Q: The target is an OmpR/PhoB-type domain-containing protein from Alphaproteobacteria: MERALERPAPRRLLVGDVDLDPRTRSVKRGGRHVRIGPKEFRLLESLMEQPGRVLSRDELLRAVWGHAAEVELRTVDAHVSRLRRALVRGRESDPIETFRGVGYSFVER

The starting binder is a nanobody, numbered sequentially along its chain: QVQLVESGGGLVQVGGSLRLSCVVSGSIRDIIIMGWYRQAPGKRREMVADIINARRIYYAGSVKGRFTISRDNAKKTSYLQMNNVKPEDTGVYYCRLSSARDYWGQGTQVTVSS

What is the site like?

A: The target offers hydrophobic V54, F99 and V102, acidic D58, E59 and E97, and basic R53. All structures and binding changes here are computed, not measured.

Q: Do S98→T and D102→Y, both in CDR3, make a tighter or a looser binder?

A: Tighter, by prediction, so this becomes the running best. The starting nanobody has no reliable placement, whereas now Y102 rests against target D58 and T98 grazes target V102. Removing a negative charge near D58 may help, though neither mutation is isolated.

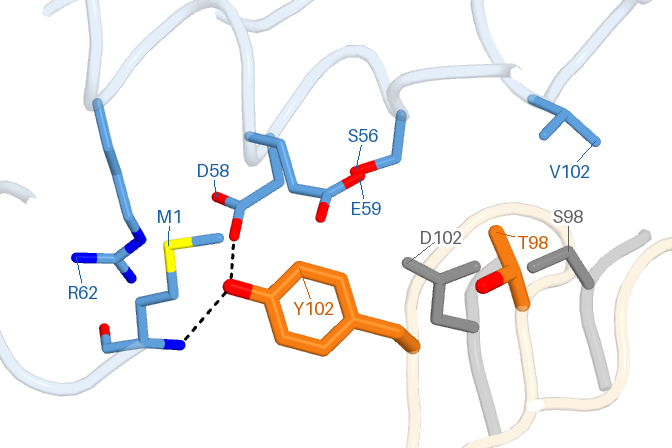
S98→T and D102→Y near target D58 and V102, with old side chains gray, new ones orange and target residues blue. Throughout, dashed lines are the polar contacts of just the one model drawn; the description keeps to bonds found in a majority of the models.

Q: Would I33→L in CDR1 with D50→Q in CDR2 be a gain or a loss?

A: A large predicted gain, and both carry forward. Binder residue 33 moves from target V54 to V102, while residue 50 trades a salt bridge with target R53 for a hydrogen bond to the V54 backbone. Binder Y37 turns from target R53 to E59, and binder R56 bonds to target S105. Binder R96 leaves target R53 and bonds to S56, plausibly relieving repulsion.

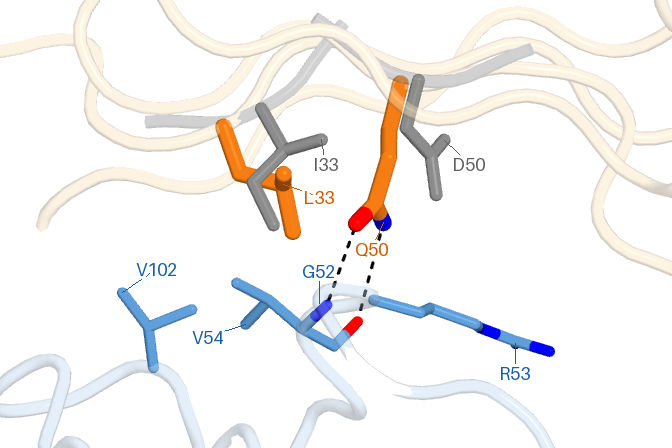
I33→L and D50→Q beside target R53, V54 and V102.

Q: Does L33→R with Y58→P damage the interface?

A: Yes, predicted binding suffers badly, so neither stays. No convincing pose remains. Binder L33 had contacted target V102, and Y58, in CDR2, had covered target Q50, G52 and R53. Arginine brings charge to a hydrophobic spot, and proline may distort the backbone.

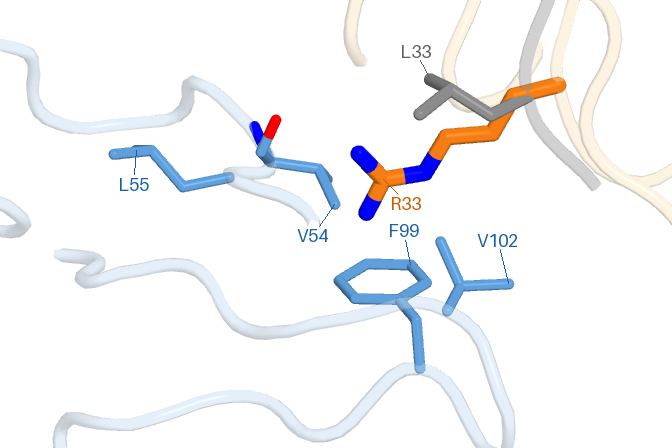
L33→R laid onto the earlier pose, near target V54, F99 and V102.

Q: Do N53→L and Y58→F, both in CDR2, make the association less stable?

A: No, modelled stability is about the same, and the running best stands. Binder residue 53 loses its faint touch on target F99. F58 keeps the tyrosine's contacts, suggesting the hydroxyl is dispensable.

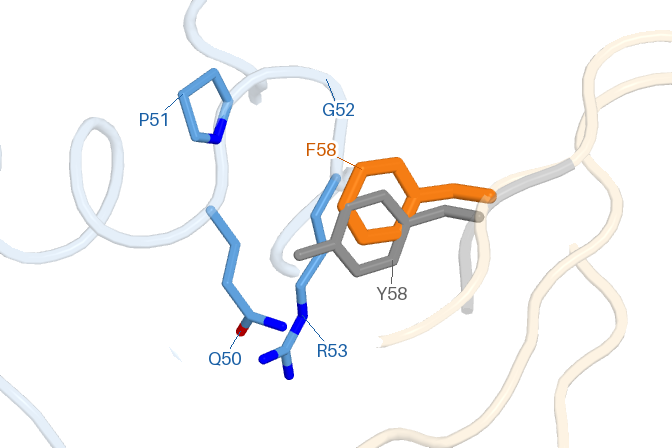
Y58→F beside target Q50, G52 and R53.

Q: Will I32→M in CDR1, with N53→L, let the binder engage more strongly?

A: No, about as strongly in the prediction, so neither is adopted. Methionine meets target V102 as isoleucine did. Binder L53 now lies against target F99, without evident benefit.

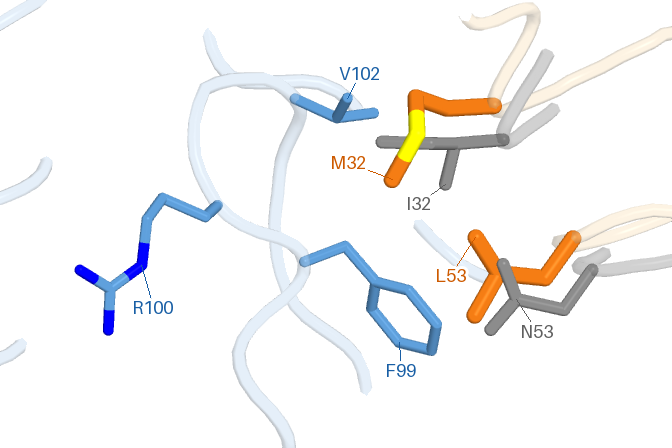
I32→M and N53→L near target F99 and V102.

Q: Would Q50→D and Y102→S be worth keeping?

A: No, predicted binding declines. The pose shifts, with binder D50 pairing with target R53 instead of the V54 backbone, and binder R96 again approaching that like-charged arginine. Binder S102 hydrogen-bonds to target D58, but gives up tyrosine's packing against S56 and D58 and its bond to the V102 backbone.

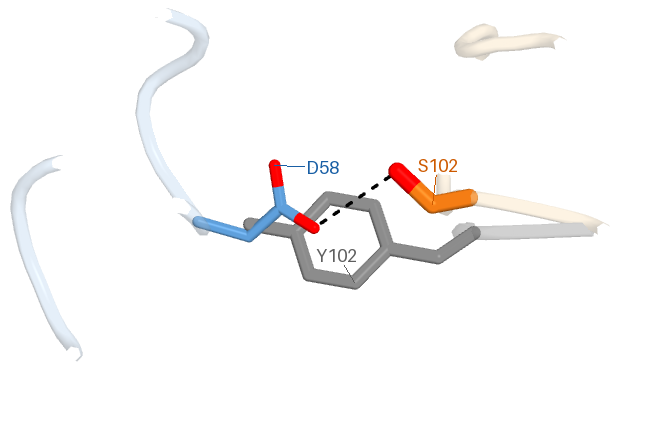
Y102→S near target D58, with the old binder laid onto the new pose.

Q: Is the variant with R56→Y and R96→V tighter or looser than the running best?

A: Far looser, as computed, and it is dropped. It finds no dependable placement. R56, in CDR2, had formed a salt bridge with target E97 and hydrogen bonds to S105 and the G52 backbone. R96, in CDR3, had paired with target D58 and E59. Neither replacement can balance those acids.

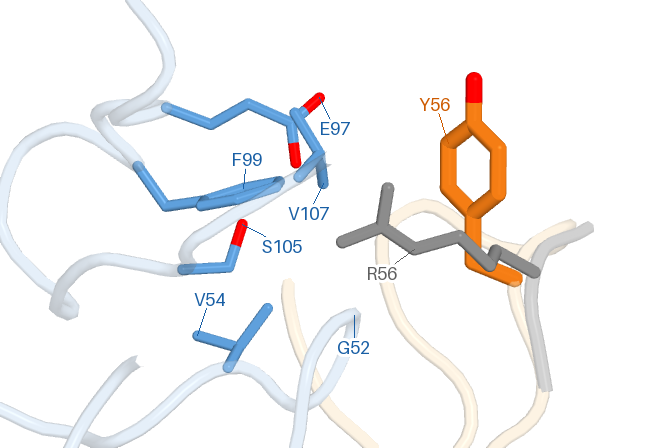
R56→Y laid onto the earlier pose, near target G52, E97 and S105.

Q: Would N53→D with Y102→R be a gain or a loss?

A: A large predicted loss, so neither is kept. The pose becomes uncertain. Arginine might seem suited to target D58, but it removes the ring packed there, while aspartate puts charge near target F99. Either could be responsible.

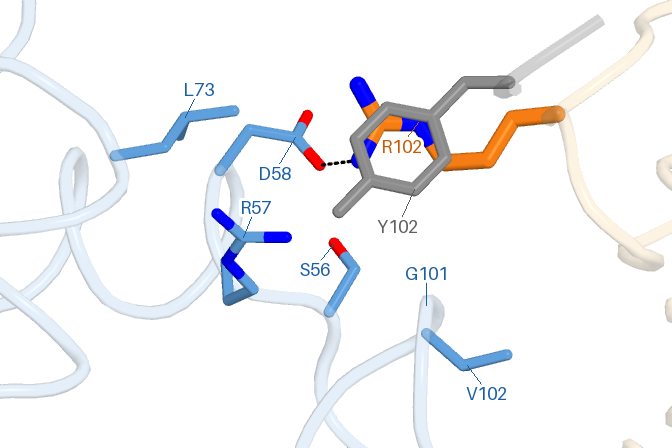
Y102→R near target S56, D58 and V102.

Q: Do Y58→N and S99→D harm the interface?

A: Yes, binding is expected to suffer greatly, and both are discarded. The binder has no clear position. Asparagine probably cannot replace the ring over target G52 and R53, and aspartate adds charge where CDR3 had brushed target G101 and V102.

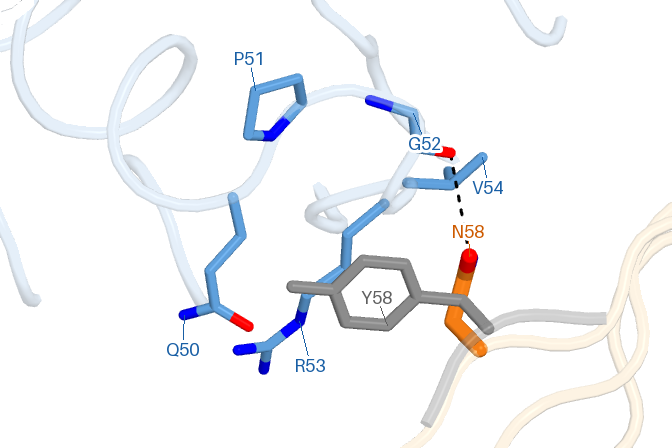
Y58→N near target Q50, G52 and R53.

Q: Does I32→D with R56→F destabilize the association?

A: Yes, severely in the model, so the running best stands. No trustworthy pose emerges. Both swaps look mismatched: an acid replaces a hydrophobic contact with target V102, and a hydrophobic ring replaces the partner of target E97.

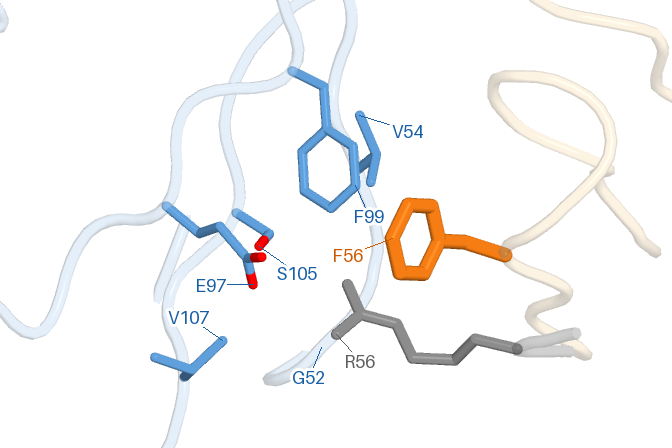
R56→F near target E97, F99 and S105.

Q: Will I32→M with S99→H give stronger engagement?

A: Yes, predicted binding strengthens, making this the running best. Binder M32 still contacts target V102, and H99, like serine, only skims G101 and V102. Binder R44 and Q50 gain packing against target E6 and R53 respectively, while binder Y37, I52 and Y102 lose some. These contacts don't clearly explain the gain.

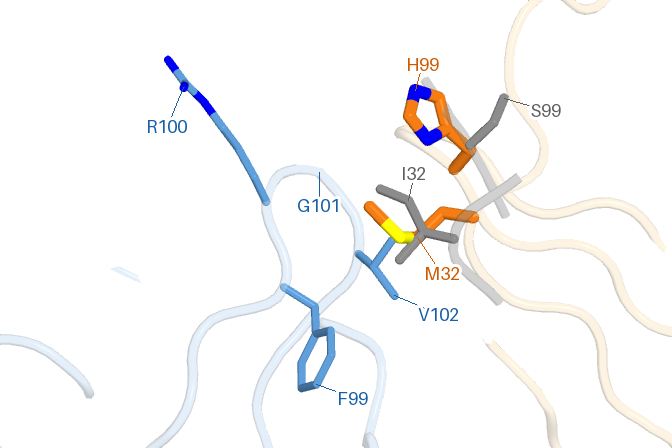
I32→M and S99→H near target G101 and V102.

Q: Would Q50→K and T98→S be worth adopting?

A: No, computed binding falls sharply. The binder cannot be placed reliably. Lysine replaces the amide bonded to the target's V54 backbone and may repel R53, while serine lacks threonine's methyl group for packing against target V102.

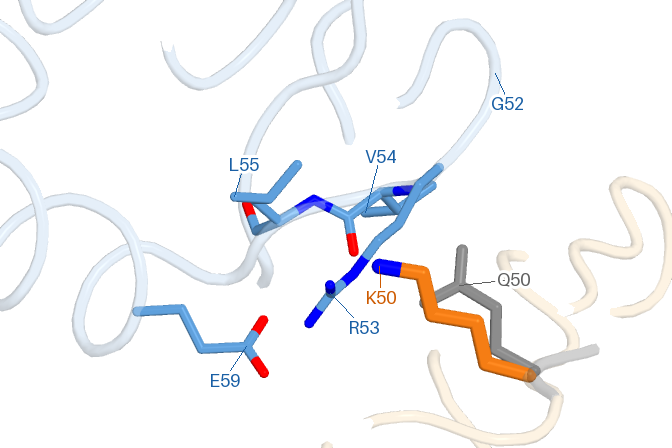
Q50→K laid onto the earlier pose, near target R53 and V54.

Q: Do L33→F and Y58→L tighten or loosen binding?

A: They loosen it greatly in the prediction, so neither stays. The pose is unresolved. Phenylalanine may crowd the space by target V54 and V102, and leucine offers no flat ring to target G52 and R53.

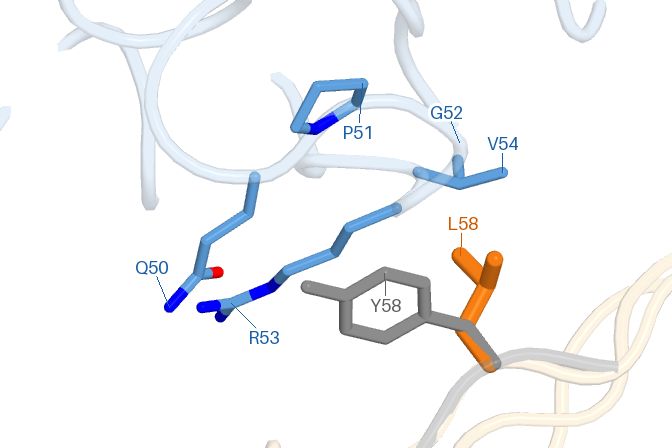
Y58→L laid onto the earlier pose, near target G52 and R53.

Q: Is R56→S with Y102→S a gain or a loss?

A: A predicted loss, and both are set aside. Binder S56 touches target F99 but loses arginine's bonds to G52, E97 and S105. Binder S102 scarcely reaches target D58, and binder R44 leaves target E6. Both serines seem too short.

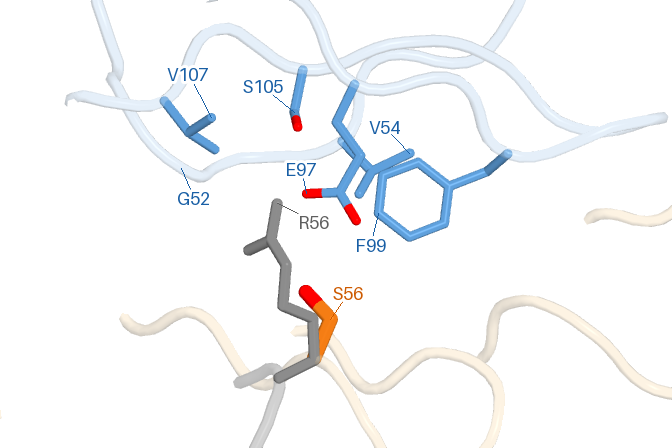
R56→S near target E97, F99 and S105.

Q: Does M32→L with R56→N damage the interface?

A: Yes, modelled binding suffers heavily, so neither carries forward. Binder L32 contacts target G101 and V102, but N56 merely leans on target F99, without arginine's polar bonds. The pose shifts, separating binder L33, R96 and T98 from target V54, S56 and V102 respectively.

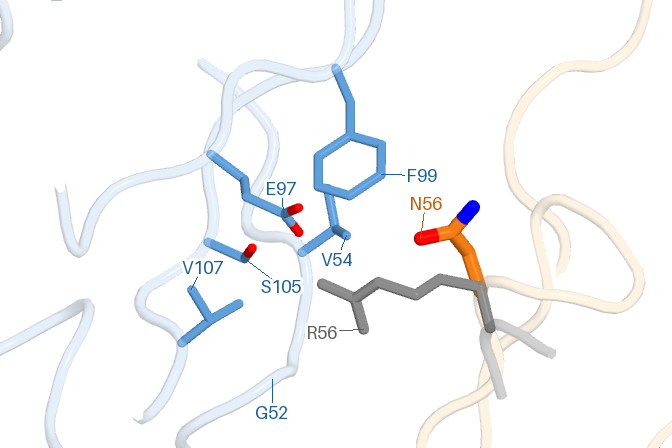
R56→N near target G52, E97 and F99.

Q: Do R29→F in CDR1 and R56→S make the association less stable?

A: Yes, far less stable by prediction, and both are rejected. Binder residue 29 has no lasting contact before or after, and residue 56 now has none. Binder R96 loses its salt bridge to target D58, and binder R44 and Q50 lose packing. These wider losses may explain a steeper fall than in the previous round with R56→S.

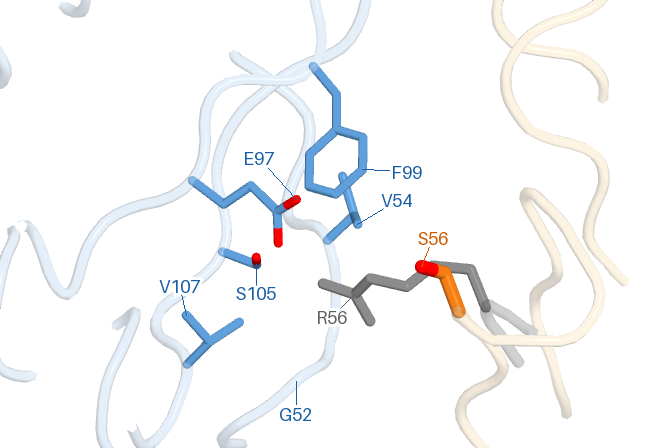
R56→S near target G52, E97 and S105.

Q: Which design is best overall?

A: The one carrying I32→M, I33→L, D50→Q, S98→T, S99→H and D102→Y, predicted to bind far better than the start: QVQLVESGGGLVQVGGSLRLSCVVSGSIRDIMLMGWYRQAPGKRREMVAQIINARRIYYAGSVKGRFTISRDNAKKTSYLQMNNVKPEDTGVYYCRLTHARYYWGQGTQVTVSS

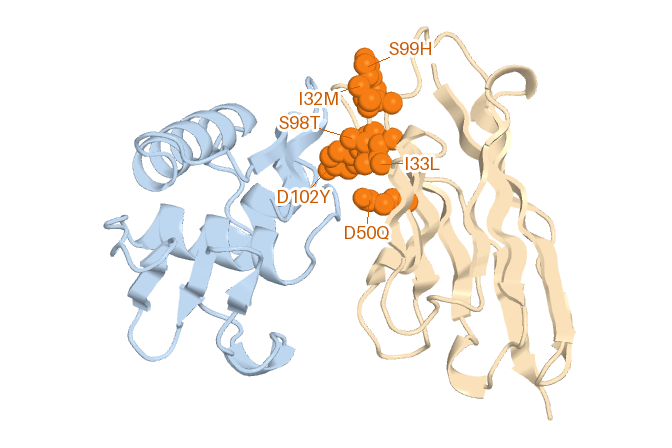
The final complex, with the target pale blue, the binder pale orange and the mutated side chains as orange spheres.

Q: What does this target want from a binder?

A: The predictions favor arginines facing its acids: binder R56 at target E97, and binder R96 at target D58 and E59. They favor moderate nonpolar packing around target V54 and V102, supplied by binder M32, L33 and T98, and a neutral glutamine at binder position 50 to bond with the V54 backbone. Aromatic rings suit binder position 58, over target G52 and R53, and position 102, against target D58.

They disfavor replacing those arginines, removing either ring, or putting charge at binder positions 32, 33 or 50. Because the mutations come in pairs, each preference is an inference. Binder R56 has especially consistent support, since every variant lacking it is predicted to bind worse.